The starting design was an antibody Fv set against SecB, a bacterial chaperone involved in protein export.

Target: MASIGFKTYNFNHISYSKNKELDIENVDTFEVNSDFSAKVAFENEEAYIIMDCQIGNNKPNCPFIINMQLTGVFDIEYENDVEDKNSLKILLTQNAIAILYPYIRSLVSDLTSKANMFDTFIMPVVNVAKMMEENNRIEIVGLDKK

Starting design: VH: QVQLQESGPGLVAPSQSLSITCTVSGFSLTEYNVNWVRQPPGKGLEWLGMIDYNGVEFYNSALKSRLSISKDNSKSQVFLKMNSLHTDDTARYYCARSESYPLLYWGQGTTVTVSS VL: DIVLTQSPASLSASVGETVTITCRASGNIYIPLAWYQQKQGKSPQLLVYYAKFLVDGVPSRFSGSGSGTQYSLKINSLQPDDFGSYYCQHATLWSTFGGGTKLEIK

Predicted complex (target, then binder):
């Protein structure tokens, strides 16, 4: 069984913009969609999770657009050769992403609160890894390297 | 098969506007981002901007006041417009598809010369 | 704004030699760095993404490495087809390119 340890993270970019296509006069309620994807890359005893997300879009009923890219850095501890690949895949595509999601969630609430243009947007507590997997939004790089 | 092809005016006078069309095939503009990159003769690559699959536009900050990127998803076309041209805007202009931000698929580029 | 400084600006080498090109970032970028090759008169081609992963079909004599602010592209046993220009890129929303490295036959 492999295990992972969270080391650190970094936001490679963060942006908040008012949606210039917002049709304020014809919108009863705002709709804020989210779009997540992840790249999972690893070599030897380190793994990197690169998460991209867009909160909001340019539709007439959405008030803002937020873009972020986050890299999470994890240590890998191996205990078995063959089975470690399968358990590592699960850990990195599920557990590691679940560790990183709260950082994105917190920043979205901070950005929308501090912009003070619209009500604070609080992202739900959800299994974002499962959502991305079901939509084929997780790519694993380097898992089968020899 | 993913392809991108740029079509532009070739020669343009200073102070005029540049318009370049990127026609794409093998993928949908509703699923991928398209970037614009230019290269002056004998010089390096300069990122100009991107339009994402949702239609949100991002620009190089140094050029933002003169640039406009738009697209027509149904025609599979992305458009670059640059106003107030200088001779320094002479370059080969590329469009390129990105999945995240690395640019895997590039057009051949089109040369634009800004000269009186 | 992250500035990428490539070195050397130009390099002469012979077929069969091993060369290393560097890209220094003005701040930590934590892996989303890409490398491109551009042959004379052609479009750039992506070689390496996320600092170290080769695009499918890129020969294994190319290797990328680095983290934080220091990144390198190494080309073992140069072939005639490897001569051209090489660019690094901070592959993020507001993308930037390094100034380039011209690799010429000696």
């Amino acid at each position: 069984m492999a295990s992972i340890g969270f080391k650190t993270y970094n936001f490679n970019h963060i942006s908040y913009s008012k949606n210039k296509e917002l049709d304020i006069e014809n919108v009863d309620t705002f709709e804020v969609n989210s779009d997540f994807s992840a790249k999972v890359a690893f070599e030897n005893e380190e793994a990197y999770i690169i998460m991209d997300c867009q909160i909001g879009n340019n539709k007439p009923n959405c008030p803002f657009i937020i873009n972020m890219q986050l890299t999470g850095v994890f240590d890998i501890e191996y205990e078995n050769d063959v089975e470690d690949k399968n358990s590592l895949k699960i850990l990195l595509t599920q557990n590691a992403i679940a560790i990183l999601y709260p950082y994105i969630r917190s920043l979205v609430s901070d950005l929308t609160s501090k912009a003070n243009m619209f009500d604070t947007f609080i992202m739900p507590v959800v299994n974002v890894a499962k959502m991305m997997e079901e939509n084929n939004r997780i790519e694993i790089v380097g898992l089968d390297k020899k | 098969q993913v392809q991108l092809q740029e079509s532009g005016p070739g020669l343009v006078a200073p102070s005029q506007s540049l318009s370049i069309t990127c026609t794409v095939s093998g993928f949908s503009l509703t699923e991928y981002n398209v970037n614009w990159v230019r290269q002056p003769p004998g010089k390096g690559l300069e990122w100009l901007g991107m339009i994402d699959y949702n239609g949100v536009e991002f620009y190089n900050s140094a050029l933002k006041s003169r640039l406009s990127i738009s697209k027509d998803n149904s025609k599979s076309q992305v458009f670059l417009k640059m106003n107030s041209l200088h001779t320094d805007d002479t370059a080969r202009y590329y469009c390129a598809r990105s999945e995240s931000y690395p640019l895997l698929y590039w057009g051949q580029g089109t040369t634009v010369t800004v000269s009186s | 704004d992250i500035v990428l400084t490539q070195s050397p600006a130009s390099l002469s080498a012979s077929v069969g030699e091993t060369v290393t090109i560097t890209c220094r970032a003005s701040g930590n970028i934590y892996i989303p760095l890409a490398w491109y090759q551009q042959k004379q008169g052609k479009s750039p081609q992506l070689l390496v993404y996320y600092a170290k992963f080769l695009v499918d079909g890129v020969p294994s004599r190319f290797s990328g490495s680095g983290s934080g602010t220091q990144y390198s592209l190494k080309i073992n046993s140069l072939q005639p087809d490897d001569f051209g220009s090489y660019y690094c890129q901070h592959a993020t929303l507001w993308s930037t390119f390094g100034g380039g490295t011209k690799l010429e036959i000696k």

Every structure and every effect on binding described here was computed with a structure prediction model, and none was measured. Numbering runs sequentially along each chain rather than following an antibody scheme.

The Fv lay across a surface made mostly of β-strands. In VH, CDR-H2 hydrogen bonded to target Asp35 and Gln54, while Glu99 of CDR-H3 formed a salt bridge with target Lys39. In VL, CDR-L1 sat over target Asn10, Asn12, Tyr48 and Thr71, CDR-L2 covered target Ala41, Ile50 and Val141, and CDR-L3 reached target His13, Ser15 and Asn67. Each round altered the baseline, meaning the best design up to that point.

## Round 1: VH D52G

VH Asp52, in CDR-H2, hydrogen bonded to target Gln54. Swapping it for glycine was predicted to diminish binding sharply. The complex could no longer be placed with confidence, so there were no new contacts to read. Glycine removes the carboxylate and loosens the backbone, and either effect could have unsettled the loop.

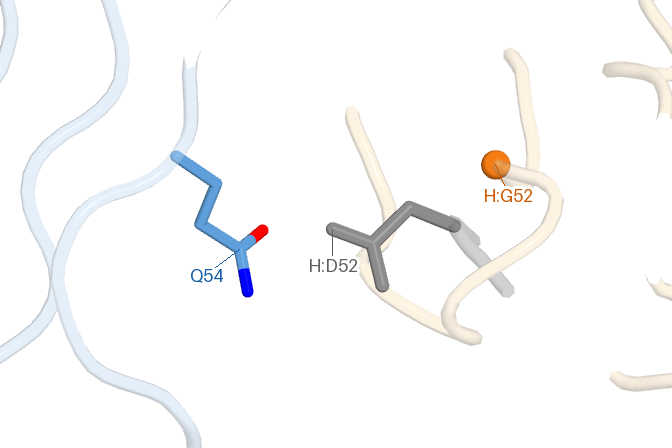
VH D52G beside target Gln54, with the old side chain in gray, the new one in orange and target residues in blue. Here and below, any dashes link polar atoms that lie close in one sampled model; the discussion ignores those that don't recur across predictions.

## Round 2: VH F58H

VH Phe58, further along CDR-H2, packed against target Asn67. With histidine there, predicted binding was improved, and this became the baseline.

His58 only grazed target Gln54 and Asn67, and both VH Tyr101 and VL Thr92 lost contact with target His13. The contacts do not explain the gain, though a smaller, more polar ring may sit more comfortably beside these amides.

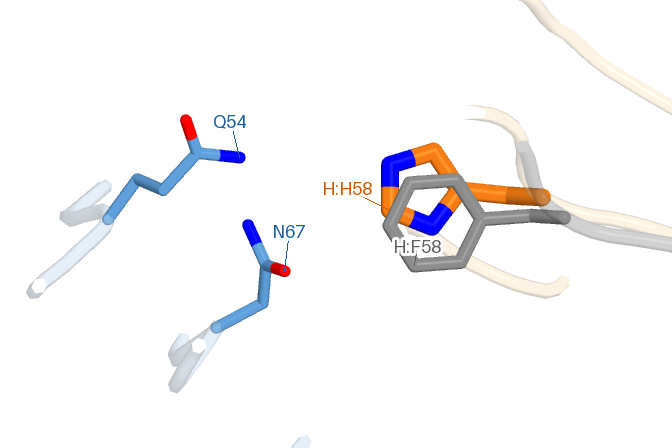
VH F58H with target Gln54 and Asn67.

## Round 3: VH H58N

This swap replaced the lightly touching VH His58 with asparagine. Predicted affinity fell, and histidine stayed.

Asn58 made no lasting contact with the target, although the His13 contacts lost in the previous round returned. Being small and polar was apparently not enough, and asparagine may have been too short to fill the space.

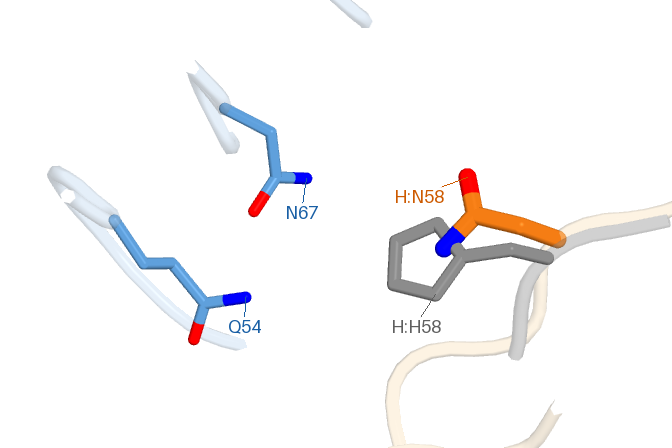
VH H58N with target Gln54 and Asn67.

## Round 4: VL T92P

In the baseline, VL Thr92 of CDR-L3 hydrogen bonded to target Gln69. Proline in its place greatly reduced predicted binding.

Pro92 packed against target Asn12 and Gln69, but the hydrogen bond was gone. So were the backbone bond from VL Tyr30 to target Thr71, the packing of VL Leu93 on target His13 and that of VH Tyr101 on target Gln69. Proline has neither a hydroxyl nor a backbone NH, and it probably reshaped the loop too. Extra packing by CDR-L2 did not compensate.

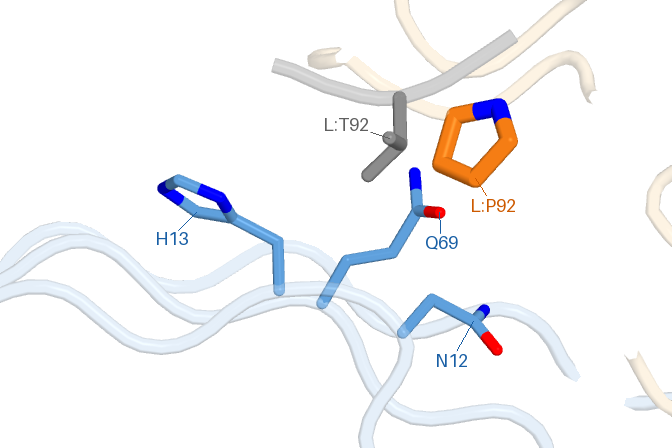
VL T92P with target Asn12, His13 and Gln69.

## Round 5: VL Y30W/Y50G

VL Tyr30, in CDR-L1, rested on target Asn10, Thr71 and Val73, with a backbone hydrogen bond to Thr71. VL Tyr50, in CDR-L2, lay against target Lys39, Ile50 and Val141. When they became tryptophan and glycine, predicted affinity fell steeply.

No reliable binding geometry emerged. Tryptophan may have crowded its site, or glycine may have left a hole where a ring had covered nonpolar surface. The two effects could not be separated.

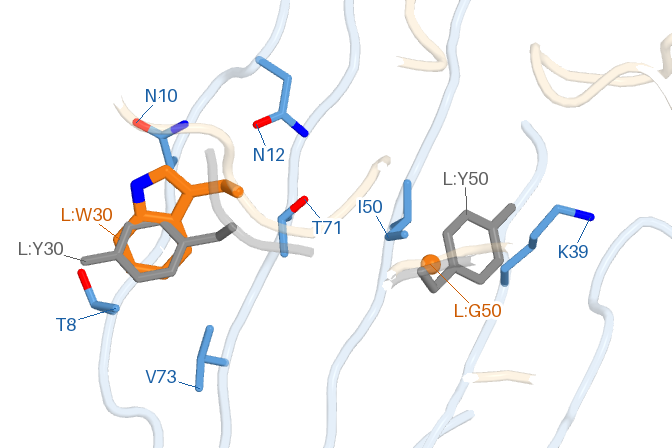
VL Y30W/Y50G with target Thr8, Asn10, Asn12, Lys39, Ile50, Thr71 and Val73.

## Round 6: VH H58Y

VH His58, still just brushing target Gln54 and Asn67, was swapped for tyrosine. The change was predicted to diminish binding substantially.

Locally it looked attractive, since Tyr58 hydrogen bonded to both amides and packed on Asn67. However, VH Tyr53 lost a hydrogen bond to target Arg137, so the longer side chain may have shifted CDR-H2. Histidine had now outperformed two larger rings and a smaller amide, which suggested that fit mattered more here than added contacts.

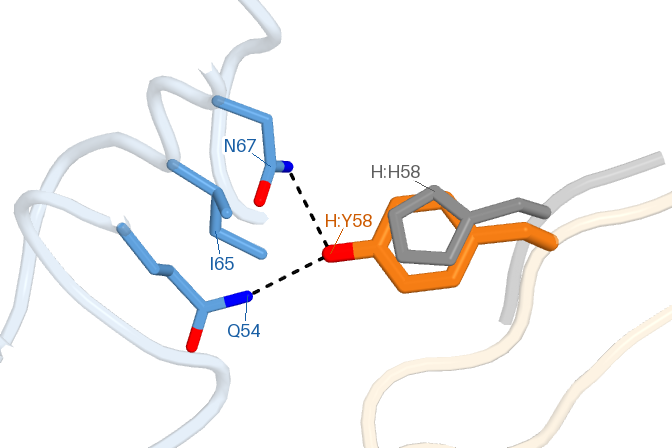
VH H58Y with target Gln54, Ile65 and Asn67.

## Round 7: VH Y101H

VH Tyr101, in CDR-H3, packed against target Gln69. Histidine left predicted binding essentially unchanged, and the baseline kept its tyrosine.

His101 hydrogen bonded to the target's Asp52 instead. Elsewhere, some packing was gained while VL Tyr50 lost touch with target Val141. This looked like an even trade at a position that could accept either polar ring.

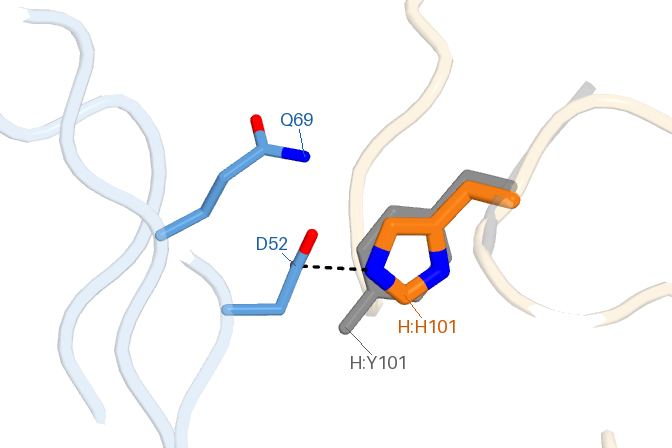
VH Y101H with target Asp52 and Gln69.

## Round 8: VL P32A

VL Pro32, in CDR-L1, sat against target Asn12. Predicted affinity fell a long way when it was changed to alanine.

Ala32 had no consistent target contact, and the hydrogen bonds from VH Asp52 to target Gln54 and from VL Thr92 to target Gln69 both disappeared. A methyl group was probably too small to fill this spot, letting the Fv settle differently.

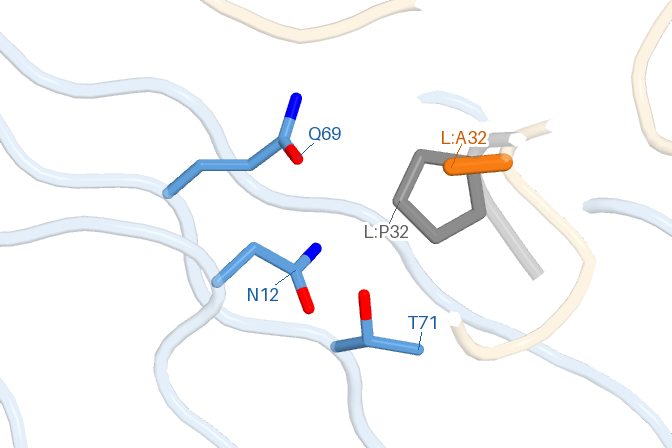
VL P32A with target Asn12, Gln69 and Thr71.

## Round 9: VL Y30L/A91L

Both swaps introduced leucine. VL Tyr30 had covered target Asn10, Thr71 and Val73, while VL Ala91, in CDR-L3, had hardly reached target Gln69. Together they were predicted to boost binding, and both were carried forward.

Leu30 kept the same packing partners and added target Tyr9, though the backbone bond to Thr71 was gone. New backbone hydrogen bonds linked VL Leu91 to target Gln69 and VL Asn28 to target Asn10, while VH Tyr101 came off Gln69. The light-chain loops may have seated better against the strands, but neither swap could be credited alone.

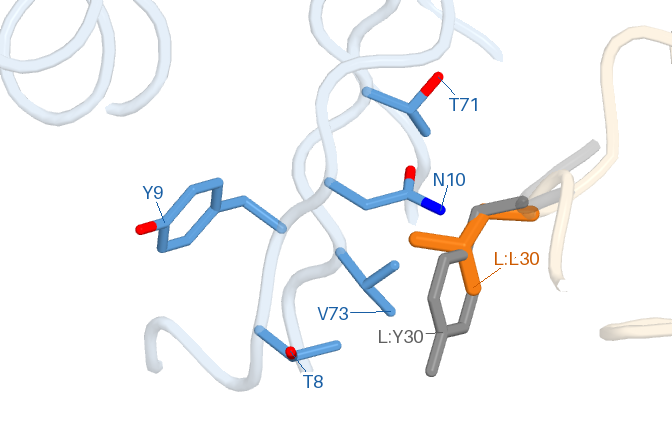
VL Y30L with target Thr8, Tyr9, Asn10, Thr71 and Val73.

## Round 10: VH D52N

VH Asp52, still hydrogen bonded to target Gln54, was replaced by its neutral counterpart, asparagine. Predicted binding was severely reduced.

Asn52 kept that bond, but nearby VH Asn54 lost its own bond to Gln54. The carboxylate may therefore have helped organize CDR-H2, a job that neither an amide nor glycine could take over.

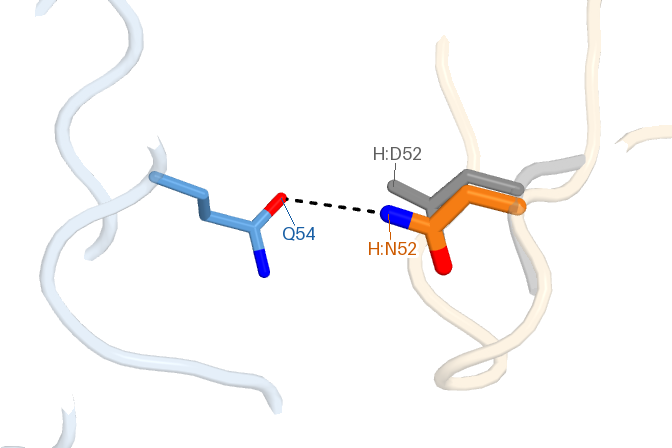
VH D52N with target Gln54.

## Round 11: VL P32L

By now VL Pro32 only skimmed target Asn12, Gln69 and Thr71. With leucine in its place, predicted affinity rose, giving a new baseline.

Leu32 packed on target Asn12 and Ile50, and VL Leu30 gained contact with target Tyr48. Read alongside the alanine result, this suggested that the position needed nonpolar bulk more than proline's rigidity.

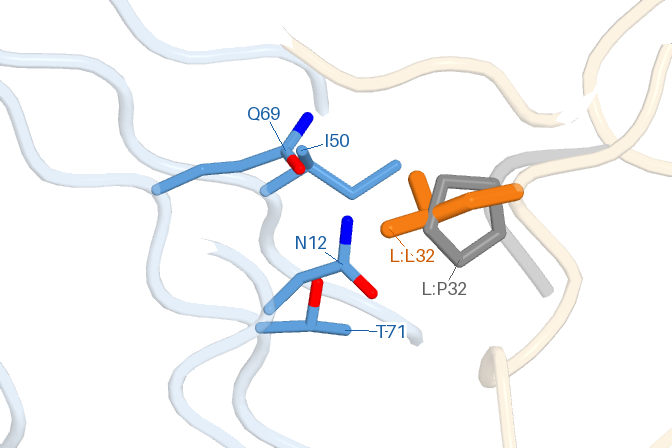
VL P32L with target Asn12, Ile50, Gln69 and Thr71.

## Round 12: VL V55A

VL Val55, in CDR-L2, had no persistent contact with the target. Trimming it to alanine made no real difference to predicted binding, so valine was retained.

Ala55 also stayed clear of the target. VH Tyr101 regained target Gln69 and VL Trp94 lost target Ser15, but the swapped position itself seemed to contribute little.

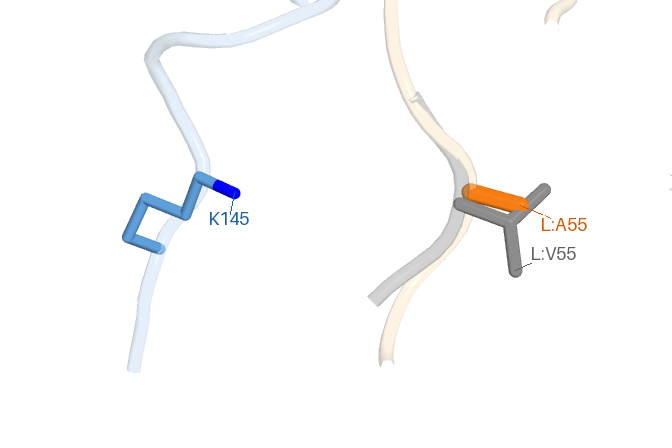
VL V55A with target Lys145.

## Round 13: VH D52H and VL I31Y

This round paired swaps at VH Asp52, the hydrogen-bond partner of target Gln54, and VL Ile31, which packed on target Tyr48. The combination was predicted to diminish binding heavily.

VH His52 made only glancing contact with target Asp35 and Gln54, and VH Asn54 lost its bond to Asp35. VL Tyr31 still packed on Tyr48, but VL Leu30 no longer did. The earlier results at VH position 52 made histidine the likelier cause, although the tyrosine was never tested alone.

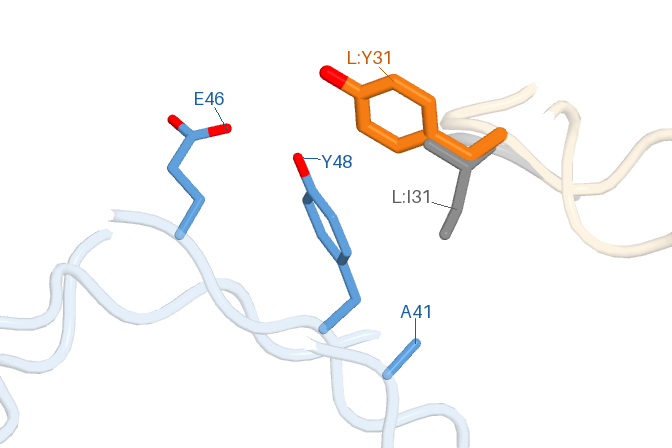
VL I31Y with target Ala41, Glu46 and Tyr48.

## Round 14: VH V56Y

VH Val56, in CDR-H2, nestled against target Gln54 and Ile65. Tyrosine brought a large fall in predicted affinity.

Despite its size, Tyr56 made only faint contact with target Gln54 and Asn58 and did not pack on Ile65. VL Leu30 also lost target Tyr48. The ring probably could not fit where the compact valine had.

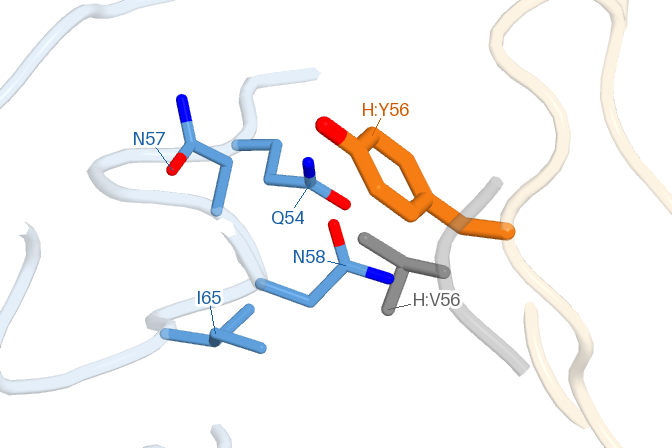
VH V56Y with target Gln54, Asn57, Asn58 and Ile65.

## The final design

The best design was the round 11 baseline, carrying VH F58H and VL Y30L/P32L/A91L. Its predicted binding was greatly improved over the start, and its interface was modelled with confidence.

Final design: VH: QVQLQESGPGLVAPSQSLSITCTVSGFSLTEYNVNWVRQPPGKGLEWLGMIDYNGVEHYNSALKSRLSISKDNSKSQVFLKMNSLHTDDTARYYCARSESYPLLYWGQGTTVTVSS VL: DIVLTQSPASLSASVGETVTITCRASGNILILLAWYQQKQGKSPQLLVYYAKFLVDGVPSRFSGSGSGTQYSLKINSLQPDDFGSYYCQHLTLWSTFGGGTKLEIK

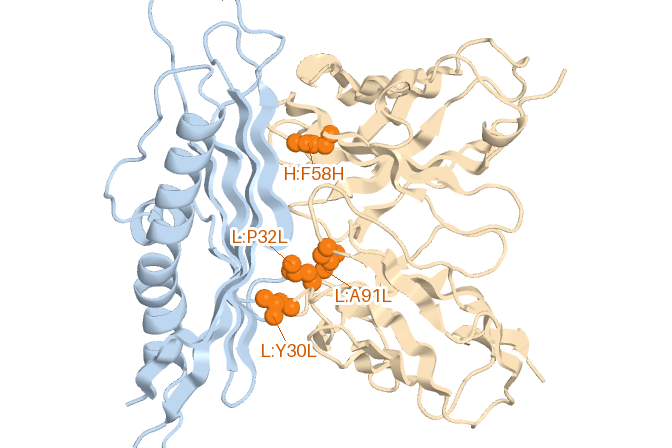
The whole final complex, with the target in pale blue, the binder in pale orange and the side chains that differ from the start as orange spheres.

## What this target wants from a binder

Around target Gln54, the predictions favored a precisely fitted CDR-H2: aspartate at VH 52, a compact valine at VH 56 against target Ile65, and histidine at VH 58.

Across target Asn10, Asn12, Tyr48, Ile50 and Val73, they favored medium-sized aliphatic side chains in CDR-L1. The clearest case was leucine at VL 32, while leucines at VL 30 and 91 were supported only as a pair. Target Gln69 was best served by hydrogen bonds from CDR-L3, including one from VL Thr92.

The final model also kept VL Tyr50 and Phe53 over target Val141, and salt bridges from VH Glu99 to target Lys39 and from VL Lys52 to target Glu43, though none of these was tested individually. VH 101 tolerated histidine, and VL 55 tolerated alanine.

The predictions argued against removing the carboxylate at VH 52, placing tyrosine at VH 56 or 58, shrinking VH 58 or VL 32, and putting proline at VL 92.